# Mutational analysis of a minibinder against an Acinetobacter Arc family protein

The target was an Arc family DNA-binding protein from Acinetobacter.

Target sequence: MSEDAQMKLRLPPELKDQIEERARDNKRTMNGEIVHIIENAITSESAQYFSWQRFSSMSEANCVDQLNQYLRENPEAKVQSVSIVNTGKIFSLYVFIRAKRPKRLL

Starting minibinder: QRIRYLSTREILRQMLDSFLAEFGGSRRFSRDERALVRLFERLLEEDGDDEVIDAAIDALMNLYRRAQ

The two are predicted to dock like this:
């Protein structure tokens, strides 16, 4: 049932080892990691990087203080939404963030 | 920015919607990871335990980070 094409790829041994380590760290197969890297390279011209951040505390004010500190440390981050969840024991502030270009290239 | 009060289920819904909007057609994820996303969709259709929803949120945040 696979729609995937197949090809044989020769890699320098050092690069193969680096990809294997990365695949383990990301909990993907070797093939899955290679596909991930290639897709990111092909689509990297998107300037957008999206992430979810969570800040938790017994106090709403402290959650907001944590967000403000994060924004000071990440001046390129642009907040898309801010939501708060009260579980009865703790507040969790969930923040959807848009930033430019992944930092992994540095 | 306006802060909205949401339930755990509502935040899982928002995270899943944003994930699918950004990565839904991607071949970057394994079959197991795609199955995990389908499980999250099913959890939202059912009246599940809050603990299960919390675990799904944690898993989806991890998946979101790995997709980067």

Every structure and binding effect described here was predicted by computation, not measured.

## 1. Glu33Tyr

Glu33Tyr, in the binder's second helix, left predicted binding essentially unchanged. Neither glutamate nor tyrosine made steady contact with the target. Elsewhere, binder Ser18 lost its hydrogen bond to target Trp52, while binder Gln14 gained bonds to target Ser81 and Ser83. The starting design remained the incumbent, the best so far and the parent of the next candidate.

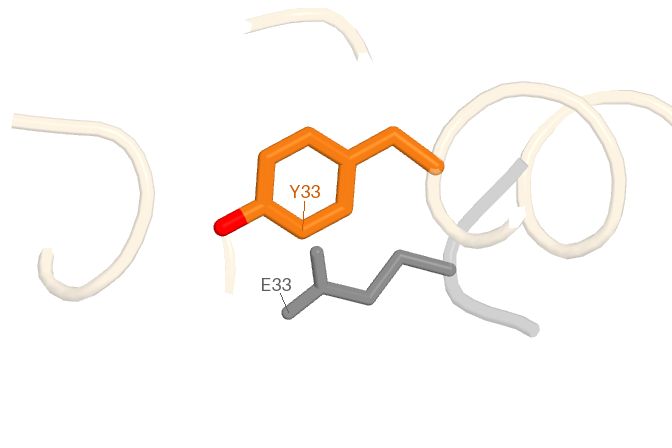
Glu33Tyr, with the old binder laid onto the new pose, the old side chain gray and the new one orange; target residues, blue in close-ups, are too distant to appear. The close-ups each come from a single predicted structure, whose polar contacts are dashed; the description keeps to bonds found in a majority of the models.

## 2. Ile57Ala

Ile57Ala, in the binder's third helix, produced a predicted loss. Isoleucine had rested against target Tyr94, whereas alanine hardly reached it. The aromatic ring probably needed a longer nonpolar side chain to cover it, and the mutation was discarded.

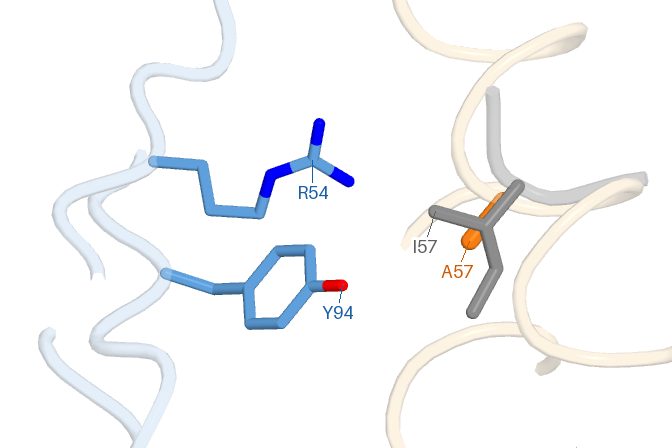
Ile57Ala beside target Arg54 and Tyr94.

## 3. Leu6Phe

The predicted effect of Leu6Phe, in the binder's N-terminal loop, was strongly negative. Like leucine, phenylalanine lay against target Ser83 and formed a backbone hydrogen bond with target Ile84. However, the pose shifted. Binder Arg4 lost its backbone bond to target Val82, and binder Gln1 and Ile11 parted from target Val79 and Trp52, respectively. The rigid, bulkier ring may have fitted only by displacing its neighbours. The incumbent was retained.

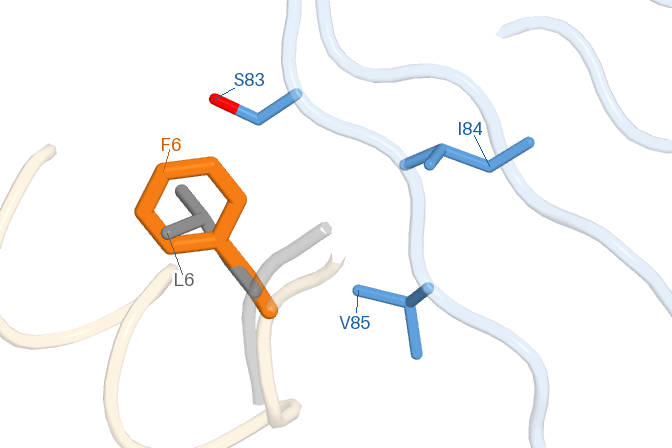
Leu6Phe with target Ser83, Ile84 and Val85.

## 4. Arg28Lys and Gln68Glu

Together, the binder mutations Arg28Lys and Gln68Glu were predicted to diminish binding. Arg28, in a loop, had made no steady target contact, but lysine sat near the like charge of target Arg101. At the C-terminus, Gln68 had packed against target Tyr49 and hydrogen-bonded to the backbone of target Phe50. Glutamate, whose side chain cannot donate such a bond, exchanged these contacts for a backbone hydrogen bond to Arg101. Either change could have been costly, and neither was kept.

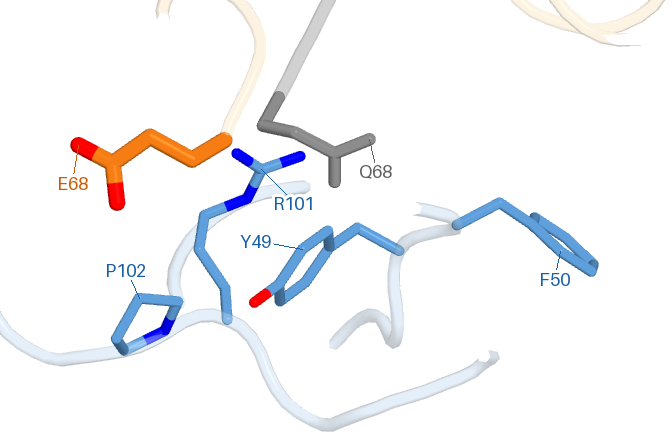
Gln68Glu near target Tyr49, Phe50, Arg101 and Pro102.

## 5. Tyr64Phe

Tyr64Phe, in the binder's third helix, brought a predicted gain. Tyrosine had lain against target Ser51 and Trp52. Phenylalanine kept the Trp52 contact and met target Phe50 and Phe96 in place of Ser51, while binder Gln68 also came to rest on Phe50. Removing the polar hydroxyl plausibly let the ring settle into this aromatic patch. The candidate became the incumbent.

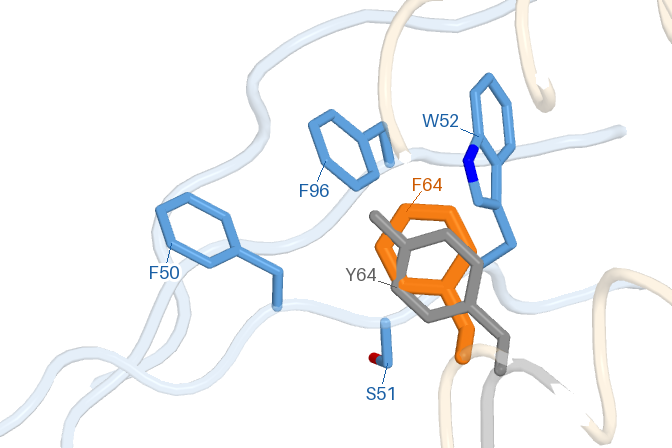
Tyr64Phe among target Phe50, Ser51, Trp52 and Phe96.

## 6. Ser7Val and Phe64Tyr

A large predicted loss followed when Ser7Val was combined with Phe64Tyr. Binder Ser7, in the N-terminal loop, had only grazed target Val85, while Phe64 had occupied the aromatic patch. The candidate could not be placed reliably on the target. Because restoring Tyr64 made it the starting design plus Ser7Val, the reversion alone was an unlikely explanation. Serine often caps the start of a helix, a role valine cannot fill, although the contacts did not establish this cause. Both mutations were dropped.

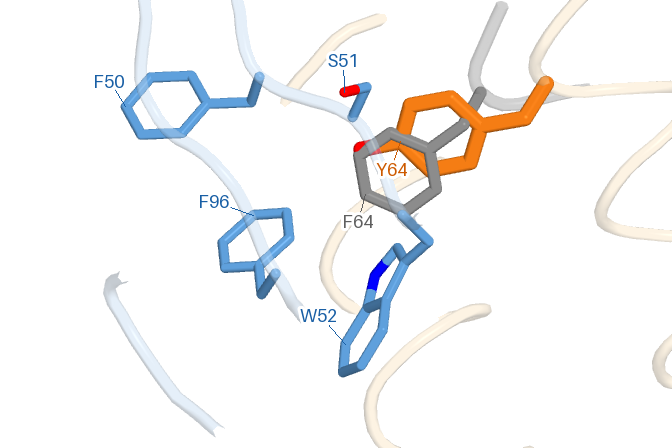
Phe64Tyr with target Phe50, Ser51, Trp52 and Phe96.

## 7. Leu6Glu and Ile11Ser

Leu6Glu with Ile11Ser was predicted to diminish binding sharply. In the incumbent, Leu6 had lain along the target strand at Ser83 and Ile84, and Ile11, in the first helix, had packed against target Trp52, Val85 and Tyr94. No dependable pose emerged for the candidate. Replacing both hydrophobic side chains with polar ones presumably removed an anchor, but their separate effects were unresolved. The incumbent stood.

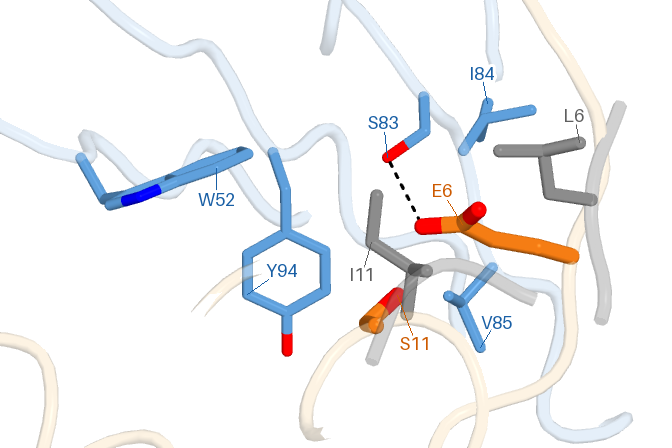
Leu6Glu and Ile11Ser near target Trp52, Ser83, Ile84, Val85 and Tyr94.

## 8. Gln68Asn

Shortening the binder's last residue through Gln68Asn had a neutral predicted effect. Asparagine no longer packed against target Phe50, but it preserved the bond to that residue's backbone, the contact with target Tyr49 and the backbone bond to target Arg101. An amide of either length apparently served here, and Gln68 was retained.

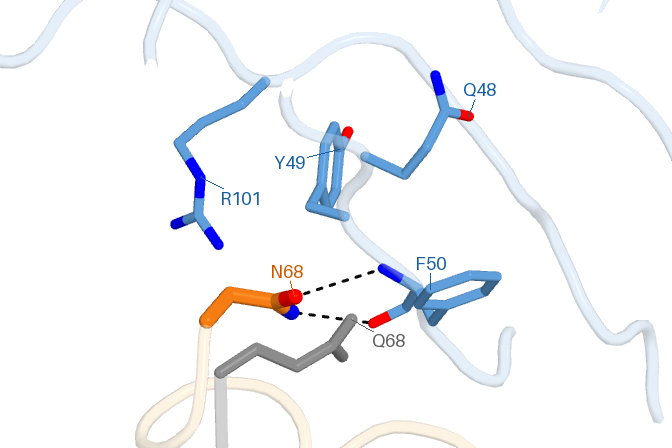
Gln68Asn beside target Gln48, Tyr49, Phe50 and Arg101.

## 9. Met61Ile and Phe64Ser

For Met61Ile and Phe64Ser, both in the binder's third helix, the predicted effect was severely negative. Met61 had stretched across target Trp52, Gln53 and Arg54, and Phe64 had contacted target Phe50, Trp52 and Phe96. With a shorter, branched residue at 61 and a small polar one at 64, the binder's placement became uncertain. Lost nonpolar coverage was a reasonable explanation, though neither mutation could be blamed individually. The pair was rejected.

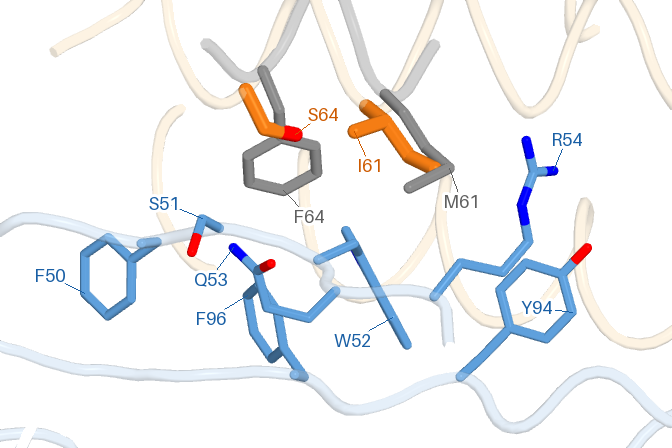
Met61Ile and Phe64Ser with target residues including Phe50, Trp52, Gln53, Arg54 and Phe96.

## 10. Ile57Val and Asp58Trp

The adjacent third-helix mutations Ile57Val and Asp58Trp gave a predicted loss. Valine still contacted target Tyr94. Tryptophan packed against target Arg54 where aspartate had formed a salt bridge, and binder Asp54 took over the pairing with that arginine. Since both target residues stayed engaged, the contacts did not clearly explain the outcome; thinner coverage of Tyr94 and the bulk of tryptophan were both possible causes. Neither mutation was carried forward.

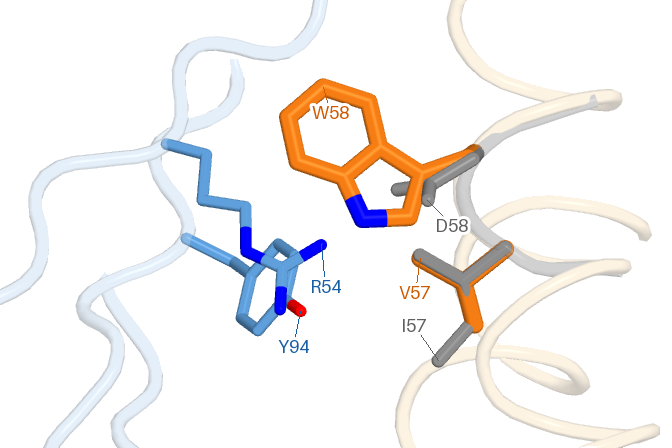
Ile57Val and Asp58Trp near target Arg54 and Tyr94, with the old binder laid onto the new pose.

## 11. Asp58Ser

Asp58Ser made no appreciable difference to predicted binding. A hydrogen bond from serine replaced the salt bridge to target Arg54, and binder Gln1 gained a bond to the backbone of target Val79. A negative charge at 58 therefore seemed dispensable, which made its removal an unlikely sole cause of the preceding loss. The incumbent kept Asp58.

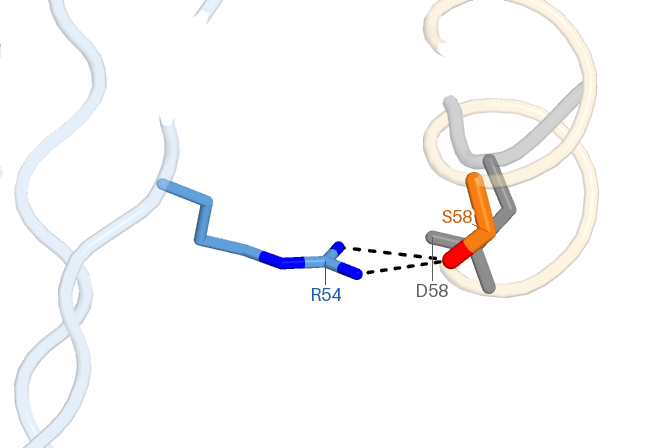
Asp58Ser beside target Arg54.

## 12. Ile3Leu

With Ile3Leu, in the binder's N-terminal loop, predicted binding stayed about level. Leucine maintained the contacts with target Val82 and Ile84 and also reached target Leu93. Binder Tyr5 traded packing on target Glu60 for target Phe91, and binder Arg4 lost its backbone bond to Val82. This nonpolar site appeared to accept either isomer, and the incumbent was unchanged.

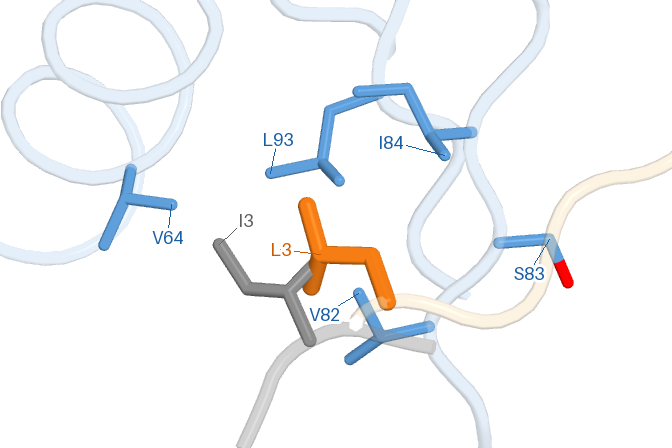
Ile3Leu with target Val64, Val82, Ser83, Ile84 and Leu93.

## 13. Ser18Ala

The predicted effect of Ser18Ala, in the binder's first helix, was negligible. Alanine still touched target Phe96 but could not reproduce serine's hydrogen bond to target Trp52, and binder Met61 lost contact with target Gln53. The bond evidently contributed little, or alanine's preference for helices offset its absence. Ser18 stayed in place.

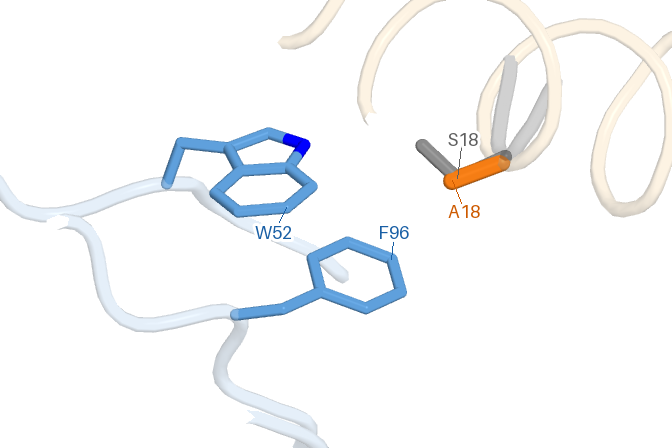
Ser18Ala near target Trp52 and Phe96, with the old binder laid onto the new pose.

## 14. Ser26Arg and Phe64Ile

Ser26Arg and Phe64Ile were jointly predicted to boost binding. Ser26, in a binder loop, had lacked steady target contacts, and arginine only brushed target Ala47 and Gln48. Isoleucine at 64 kept the contact with target Phe50 but gave up Trp52 and Phe96. Meanwhile, binder Phe23 packed against Phe50, binder Glu22 formed a salt bridge with target Arg98, and binder Gln68 gained a backbone bond to target Asn40.

The benefit may thus have come from neighbouring residues settling more closely, although it could not be assigned to either mutation alone. This candidate became the incumbent, carrying both forward.

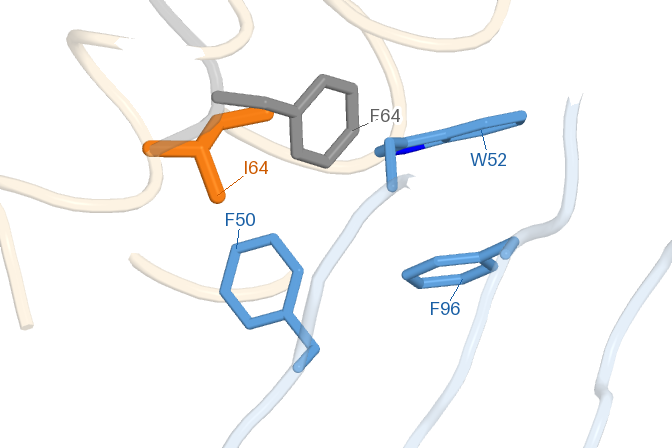
Phe64Ile with target Phe50, Trp52 and Phe96.

## 15. Arg2Met and Ser18Met

Pairing Arg2Met with Ser18Met resulted in a predicted loss. At binder position 2, both side chains made only marginal contact with target Val82. Met18 packed against target Trp52 and Phe96 but lacked serine's hydrogen bond. As alanine had been tolerated without that bond, crowding was a more plausible cause, though an effect of Arg2Met could not be excluded. The candidate was set aside.

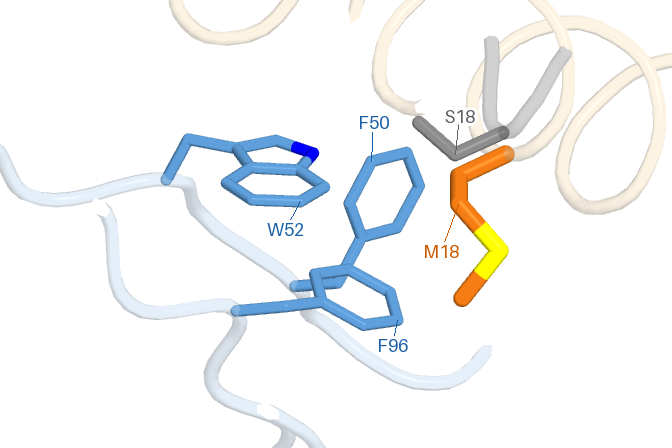
Ser18Met beside target Phe50, Trp52 and Phe96.

## 16. Ser18Pro

Ser18Pro had a negative predicted effect. Unlike serine, proline held no steady contact with target Trp52 or Phe96. The salt bridge from binder Glu22 to target Arg98 also disappeared, as did the contact between binder Met61 and target Gln53, although binder Arg27 gained a hydrogen bond to target His36. Proline lacks the backbone amide hydrogen that a helix relies on and probably distorted this one. The incumbent was kept.

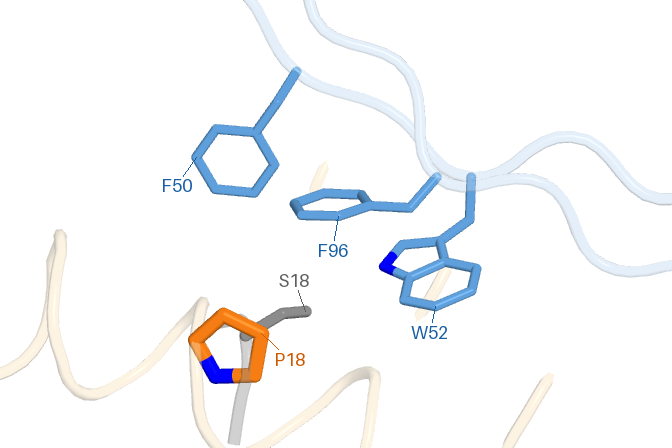
Ser18Pro near target Phe50, Trp52 and Phe96.

## The preferred design and the target's requirements

The best design overall was candidate 14, which differed from the start by Ser26Arg and Tyr64Ile. It showed a large predicted gain over the starting design, and its interface was modelled with confidence.

Final sequence: QRIRYLSTREILRQMLDSFLAEFGGRRRFSRDERALVRLFERLLEEDGDDEVIDAAIDALMNLIRRAQ

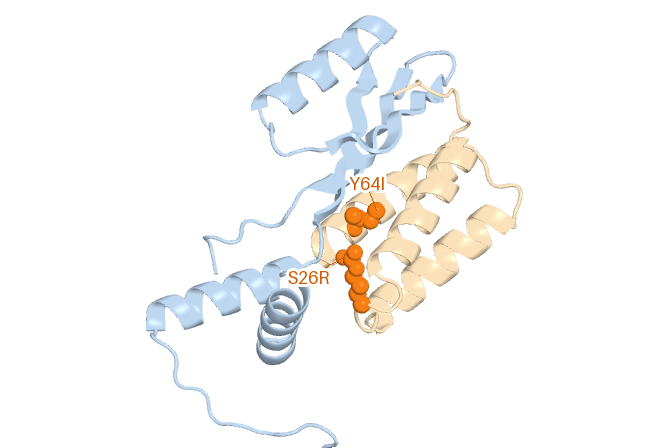
The whole final complex, with the target pale blue, the binder pale orange and side chains that differ from the start as orange spheres.

The predictions favored a binder that paired with one target strand and covered the neighbouring aromatic surface. Binder Arg4 and Leu6 supplied backbone bonds to target Val82 and Ile84, supported by isoleucine or leucine at 3 and by Tyr5 against target Glu60 and Ile84. Leucine was preferred to phenylalanine at 6, and Ser7 was best left alone.

Target Phe50, Trp52, Tyr94 and Phe96 were covered largely by nonpolar side chains: binder Ile11, Met15, Phe23, Ile57, Met61 and Ile64. Position 57 needed more than alanine. At 64, phenylalanine was favored over tyrosine, and isoleucine did well alongside Arg26. Position 18 suited a small residue, serine or alanine.

Around this core, binder Glu22 paired with target Arg98, aspartate or serine at 58 engaged target Arg54, and an amide at 68 bonded to the backbone of target Phe50. The predictions argued against proline at 18 and, less certainly because the mutations came in pairs, against polar replacements at 6, 11 and 64, bulk at 18 or 58, and lysine at 28 together with glutamate at 68.